The target is bacterial ribosomal RNA large subunit methyltransferase H, an enzyme that methylates 23S rRNA. The site is a largely helical surface bordered by loops, and the design is a 74-residue minibinder. All structures and outcomes here are computed predictions, not measurements.

Target sequence: MKITILAVGRLKEPHWRAAQREYLERLEHFAKLELRELEEDAQFLAQLPAGAKLVLLDEKAPSIDSEAWAAQVIGEAEMRFGAKGLVFAIGGADGLPEALRALAWKSISFGRATLPHRLARIVLLEQIYRAFTILRGLPYHRGG

Starting binder: GKEEREKFLAFLKFIRKHIQAKGVYIGPALRVLAKAAEEHIKEEPKLSEEEKKELLELLDEIREELEEKIKEQQ

Co-folded model of the target and the binder:
């Protein structure tokens, strides 16, 4: 399955980039994953992969647990969308463009706490990785 | 130097600030950030050995707090 992550803003500091890279390396064993850093929110629409299902990371959306991430997001996509894949959109400090909400297959939050955008990106990667470990029956979900 | 020390100190305080955030995924994400911080502190040529020691001791304290939080979520 192909997974694209569109995130506004560049991780400039080496330790932030290293944390992101560690997750990308873990995830390459499960999916064809690409992360694209956008300069501004207006670029989201132009960067959406054709036919991929859009998941928005939206603070106002409901949160779901790791089992639901595994079954209802990653697992459902593998069964139904295969080669078309998923695209995750993470807005910058100013949020996501309203036009993008109309295209979303799902909108999800990480709970009520507002996370700084850089941490939210790392948390997204952790949640995707955890979902794959659940689907593959690997011992990670509780040892986090 | 002072600039590098302040950058790393701010990053470690950022990690500590978020330890109590809700979500089973927060702890593991912060653990990865702490690992990245440790590696870059140790390798930073512009930090003195004294500055490295200060930052790594703070990081050790933060890791203890972090591991306690992760255990509580089980």
């Amino acid at each position: 399955m192909k997974i694209t992550i569109l995130a506004v803003g560049r991780l400039k500091e080496p330790h932030w980039r290293a944390a992101q890279r560690e997750y990308l390396e873990r995830l390459e064993h499960f999916a064809k994953l690409e992360l694209r850093e956008l300069e501004e929110d207006a670029q989201f629409l132009a960067q959406l992969p054709a036919g991929a299902k859009l998941v928005l990371l939206d603070e106002k959306a409901p949160s779901i647990d790791s089992e639901a991430w595994a079954a209802q997001v990653i697992g459902e996509a593998e069964m139904r969308f295969g080669a078309k894949g998923l695209v995750f959109a993470i807005g910058g400090a100013d949020g996501l463009p309203e036009a993008l909400r109309a295209l979303a297959w799902k909108s999800i939050s990480f709970g009520r706490a507002t996370l700084p955008h850089r941490l939210a990106r790392i948390v997204l990667l952790e949640q995707i990785y955890r979902a794959f470990t659940i689907l593959r029956g690997l011992p990670y979900h509780r040892g986090g | 130097g002072k600039e590098e020390r302040e950058k790393f100190l701010a990053f470690l305080k950022f990690i500590r600030k978020h330890i109590q955030a809700k979500g089973v995924y927060i702890g593991p994400a912060l653990r990865v950030l702490a690992k990245a911080a440790e590696e870059h502190i140790k390798e930073e040529p512009k930090l003195s050995e004294e500055e490295k020691k200060e930052l790594l001791e703070l990081l050790d304290e933060i890791r203890e707090e972090l591991e306690e939080k992760i255990k509580e979520q089980q």

Initially, binder helix 1 lays Phe11, Phe14 and His18 across target His15, Trp16, Pro116 and Leu119. The following loop meets target Phe110 and Leu115, and helix 2 runs from target Glu126 to Pro14. Each mutant is built on the template, the best binder so far, and mutations always refer to the binder.

## Mutant 1: positions 7 and 21

With Lys7Glu and Ala21Phe, the predicted interface is better than the template's. Binder Ala21 has no steady contact, whereas phenylalanine rests on target Ala113 and Leu115, and binder Val24 gains a backbone hydrogen bond with target Phe110. Position 7 stays unengaged, suggesting that the added hydrophobic contact matters, though neither mutation is tested alone. Both carry forward.

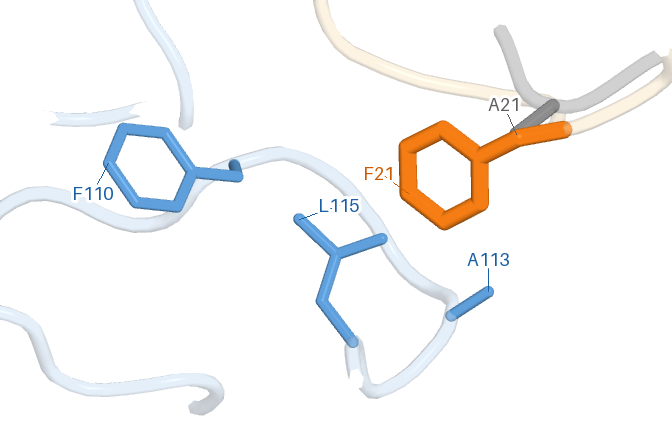
Ala21Phe (old side chain gray, new orange) beside target Phe110, Ala113 and Leu115 (blue). Throughout, dashed lines are the polar contacts of just the one model drawn; a bond that most other predictions lack is treated as absent in the text.

## Mutant 2: positions 8 and 40

What Phe8Leu and His40Glu do is boost predicted binding. Glutamate keeps histidine's packing against target Pro14 and His15 and adds hydrogen bonds to that histidine's backbone and side chain. A carboxylate plausibly suits this start of a helix. Position 8 only grazes target His15 either way. Both mutations are kept.

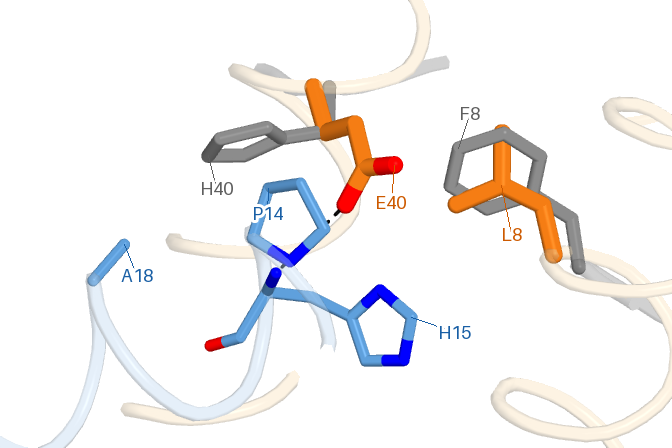
His40Glu and Phe8Leu with target Pro14, His15 and Ala18.

## Mutant 3: positions 14 and 33

Phe14Asn and Leu33Ile are expected to make the design bind far worse. The phenylalanine covers target Trp16, Pro116 and Leu119, while small, polar asparagine just brushes the proline. Isoleucine trades target Ala19 for Ile122. Uncovering the hydrophobic patch is a likely cost, and the template stays.

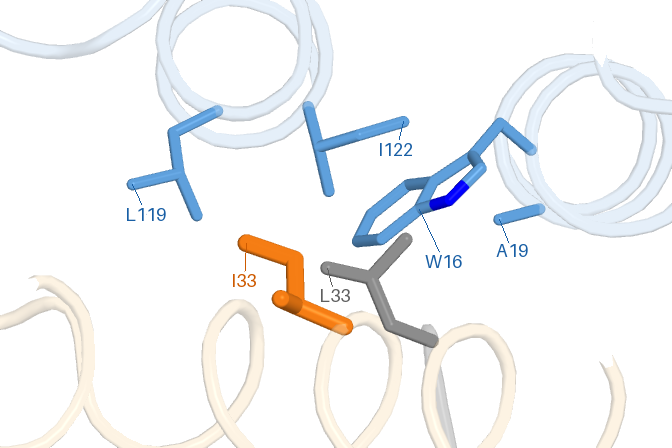
Leu33Ile with target Trp16, Ala19, Leu119 and Ile122.

## Mutant 4: positions 26 and 40

For Ile26Val with Glu40Tyr, predicted affinity declines sharply. The binder shifts: position 26 leaves target Leu115 and Val123 for Arg130, and position 40 gives up its hydrogen bonds to lie against target Trp16. Either loss could be responsible, and neither mutation is kept.

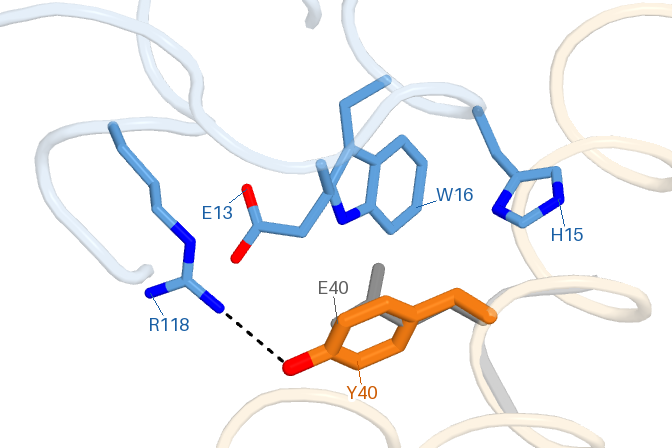
Glu40Tyr near target His15 and Trp16, with the old binder overlaid on the new pose.

## Mutant 5: positions 18 and 28

The modelled interface for His18Ser with Pro28Glu improves on the template's. Serine largely withdraws from target Pro116 and Leu119, and binder Phe21 takes up both, perhaps using the vacated space. Position 28 still lies against target Glu126, so its contacts explain little. Both join the template.

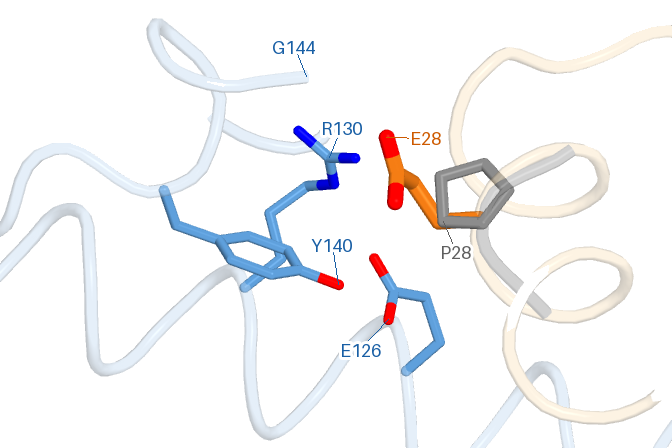
Pro28Glu with target Glu126, Arg130 and Tyr140.

## Mutant 6: positions 32 and 33

Val32Leu and Leu33Arg greatly reduce predicted binding, and the binder can no longer be placed reliably. In the template, the valine fits against target Ala19, Glu22 and Tyr23, and the leucine against target Trp16. Extra bulk and charge probably disrupt this packing. Both are discarded.

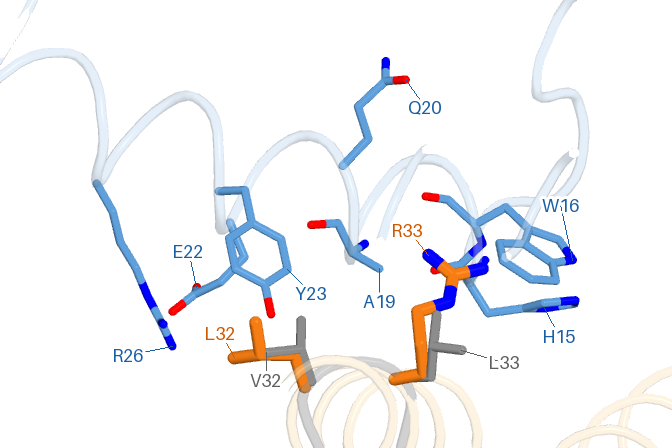
Leu33Arg and Val32Leu overlaid on the earlier pose, near target Trp16, Ala19 and Tyr23.

## Mutant 7: positions 28 and 29

Glu28Pro and Ala29Pro are predicted to make binding much weaker. Their positions leave target Glu126 and Val123, and in a different pose binder Pro29 meets target Tyr23, Arg26 and Tyr129. Earlier templates accommodate proline at 28, so the second proline, or the pairing, may distort the start of helix 2. The template stands.

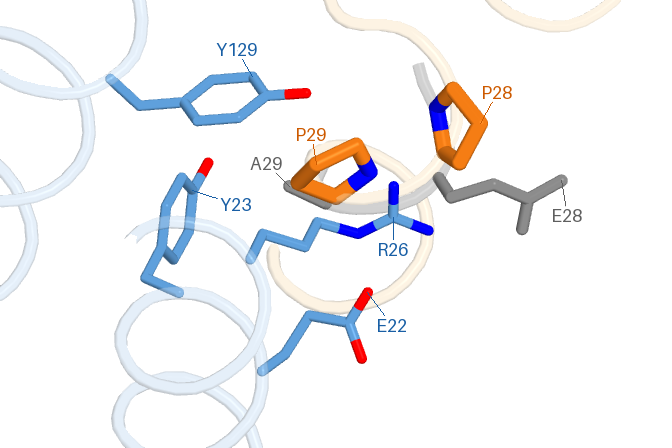
Ala29Pro and Glu28Pro near target Tyr23, Arg26 and Tyr129, with the old binder overlaid on the new pose.

## Mutant 8: positions 14, 21, 32 and 33

With Phe14Glu, Phe21Arg, Val32Thr and Leu33Arg, computed affinity falls far below the template's. No dependable pose emerges. Side chains covering target Trp16, Tyr23, Leu115 and Leu119 all turn polar or charged, presumably dismantling the hydrophobic core of the interface. None is retained.

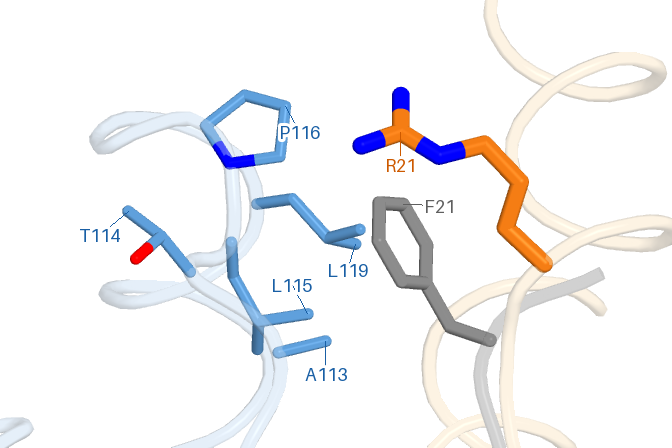
Phe21Arg overlaid on the earlier pose, near target Ala113, Leu115, Pro116 and Leu119.

## Mutant 9: positions 3 and 14

The predicted interface for Glu3Lys with Phe14Met is about equal to the template's. Methionine holds target Trp16 but loses Pro116 and Leu119, while position 3 remains off the interface. Gains elsewhere, including binder Phe21 reaching target Phe110, may compensate. The template is unchanged.

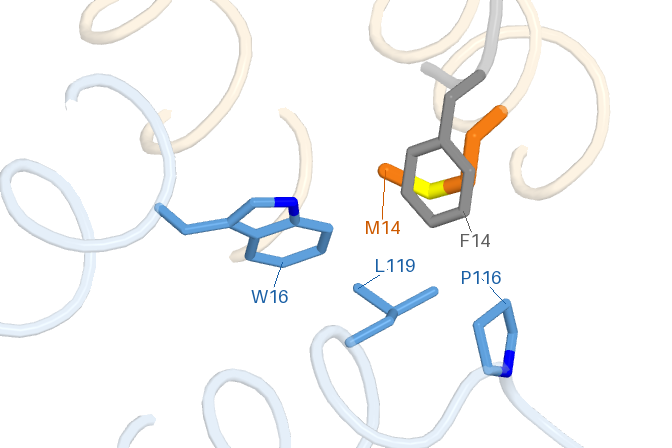
Phe14Met with target Trp16, Pro116 and Leu119.

## Mutant 10: positions 21 and 35

Phe21Ala and Lys35Glu cut predicted binding severely. Alanine loses the ring's contacts with target Ala113, Leu115, Pro116 and Leu119, and glutamate cannot keep lysine's salt bridge to target Glu22. This agrees with mutant 1 in suggesting a role for the ring, although the charge reversal may contribute. Both are dropped.

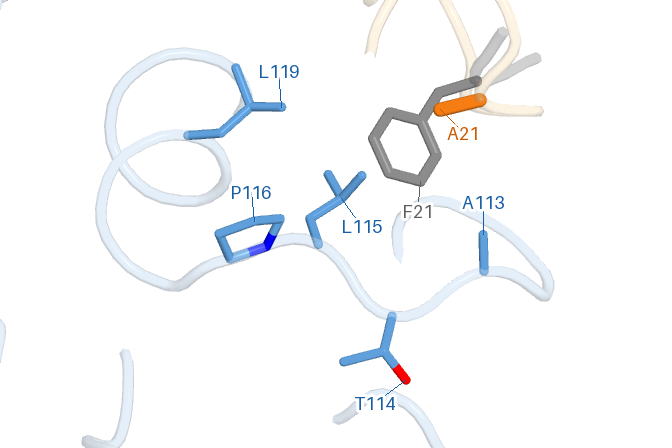
Phe21Ala with target Ala113, Leu115, Pro116 and Leu119.

## Mutant 11: positions 11, 32, 33 and 36

Phe11Leu, Val32Phe, Leu33Glu and Ala36Val are expected to make the design bind far worse. It settles in another pose, where binder Glu33 hydrogen-bonds to target Trp16 and pairs with target Arg118. These bonds apparently cannot replace the lost packing along target His15, Ala19 and Tyr23. The template stays.

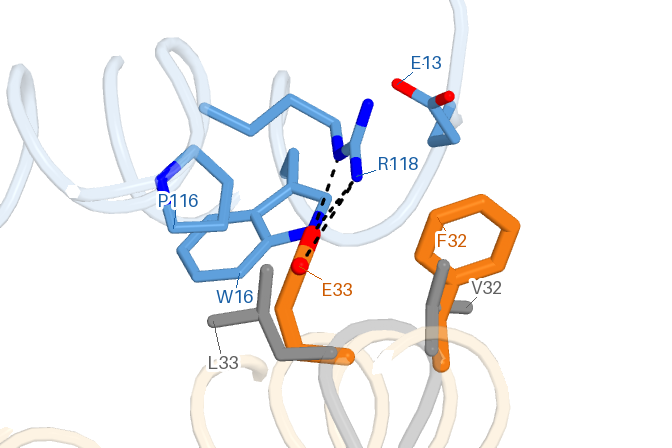
Leu33Glu and Val32Phe near target Trp16 and Arg118, with the old binder overlaid on the new pose.

## Mutant 12: positions 24, 30, 32 and 40

For Val24Gln, Leu30Ile, Val32Phe and Glu40His, modelled affinity drops steeply. Position 32 exchanges target Ala19 for Arg26, perhaps because the ring is too large for valine's niche, and position 40 loses its bond to the backbone of target His15. Positions 24 and 30 remain marginal contacts. None carries forward.

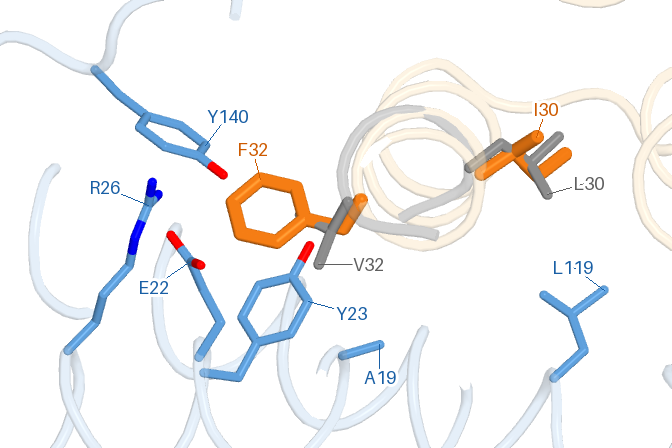
Val32Phe and Leu30Ile with target Ala19, Tyr23, Arg26 and Leu119.

## Mutant 13: positions 11 and 29

With Phe11Glu and Ala29Thr, the computed interface roughly matches the template's. In place of aromatic packing, glutamate hydrogen-bonds to target His15 and Trp16 and forms a salt bridge with target Arg118, though it approaches the target's acidic Glu13. Threonine keeps target Val123 and adds Ile122, while binder Lys35 loses its salt bridge. Gains and losses seem to cancel, and neither mutation is adopted.

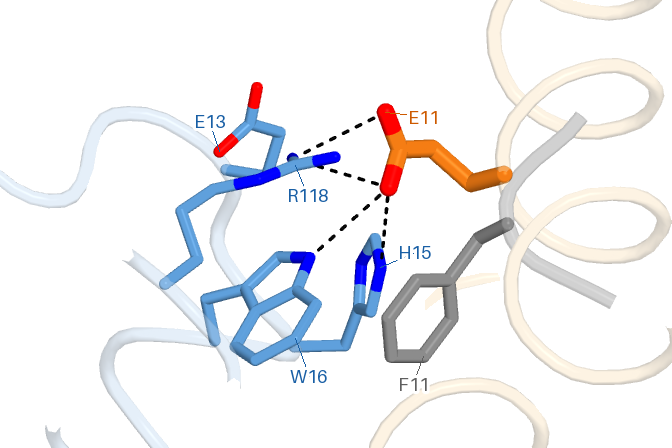
Phe11Glu with target Glu13, His15, Trp16 and Arg118.

## Mutant 14: positions 7 and 25

Glu7Tyr and Tyr25Phe reduce predicted binding. Position 25 loses its hydrogen bond to the backbone of target Phe110, along with packing on target Phe110 and Val123. Mutants 9 and 13 lose that bond without net harm, so the packing may matter more. Binder Tyr7 gains target Glu13 and His15, but the pair is set aside.

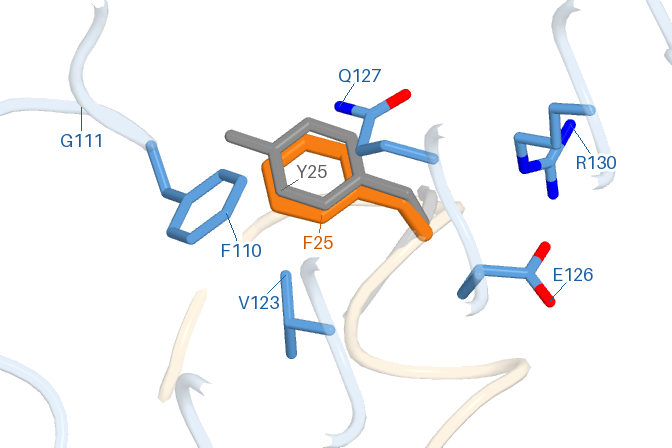
Tyr25Phe with target Phe110, Val123, Gln127 and Arg130.

## Mutant 15: positions 21 and 29

Phe21Leu and Ala29Leu are predicted to make binding far weaker. Leucine at 21 keeps none of the ring's steady contacts, so hydrophobicity alone appears insufficient. Leucine at 29 spreads from target Val123 onto Ile122 and Glu126, possibly displacing binder Tyr25, which loses several contacts. Neither is kept.

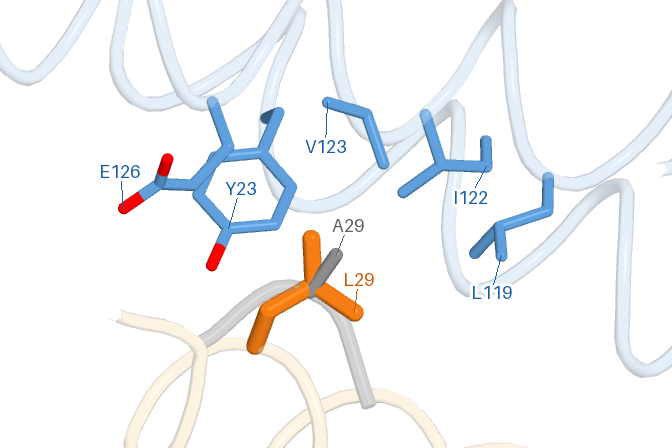
Ala29Leu with target Ile122, Val123 and Glu126.

## Mutant 16: positions 14, 20, 28 and 37

With Phe14Met, Gln20Asn, Glu28Asp and Ala37Gly, predicted affinity improves on the template's. Where glutamate lies against target Glu126, the shorter aspartate forms a salt bridge with target Arg130 and touches target Tyr140, though the like charge remains close. Methionine retains target Trp16 and Leu119, glycine skims target His15, and position 20 stays unengaged. The salt bridge is a plausible contributor but is not isolated. All four carry forward.

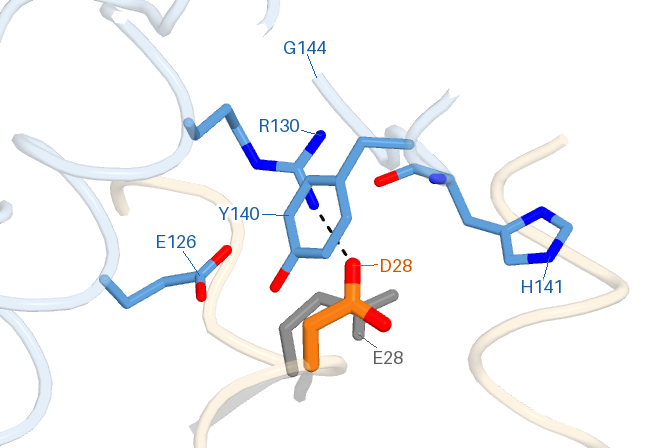
Glu28Asp with target Glu126, Arg130 and Tyr140.

## Mutant 17: positions 7 and 31

The predicted interface for Glu7His with Arg31Leu is worse than the template's. Histidine removes a like-charge encounter with target Glu13 but also most of the packing there, and position 31 has no lasting contact either way. The contacts do not clearly explain the decline, and both are dropped.

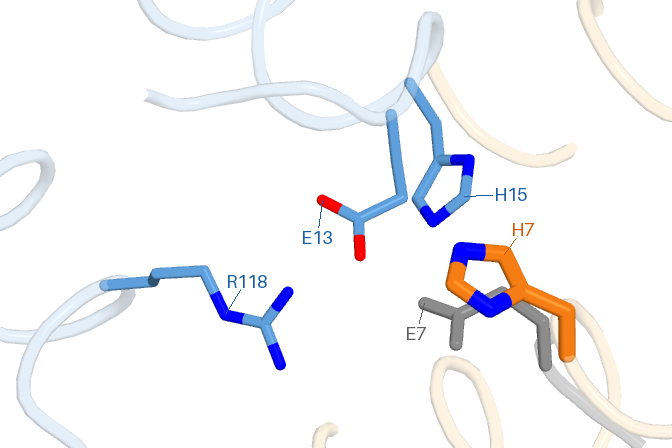
Glu7His with target Glu13, His15 and Arg118.

## The resulting binder

The best design is mutant 16, predicted to bind far better than the start. It carries Lys7Glu, Phe8Leu, Phe14Met, His18Ser, Gln20Asn, Ala21Phe, Pro28Asp, Ala37Gly and His40Glu.

Final binder: GKEEREELLAFLKMIRKSINFKGVYIGDALRVLAKAGEEEIKEEPKLSEEEKKELLELLDEIREELEEKIKEQQ

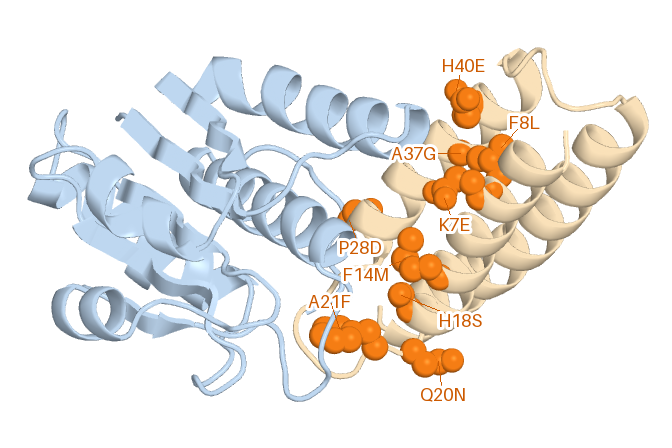
The final complex, with the target pale blue, the binder pale orange and side chains changed from the start as orange spheres.

## What the target wants

Because mutations always come in groups, preferences at single positions are inferences. The predictions favor a hydrophobic centre: phenylalanine at binder position 21 against target Ala113 and Leu115, phenylalanine or methionine at 14 and leucine at 33 over target Trp16, and compact valine at 32 beside target Ala19 and Tyr23. They also favor keeping binder Tyr25 and Ile26, with a small residue, alanine or threonine, at 29.

At the edges they favor acidic side chains with partners: aspartate at binder position 28 near target Arg130, and glutamate at 40 near target His15. Position 11 accepts phenylalanine or glutamate. They disfavor mutants with polar residues at 14, charge at 33, larger side chains at 32, proline or leucine at 29, or loss of the ring at 21.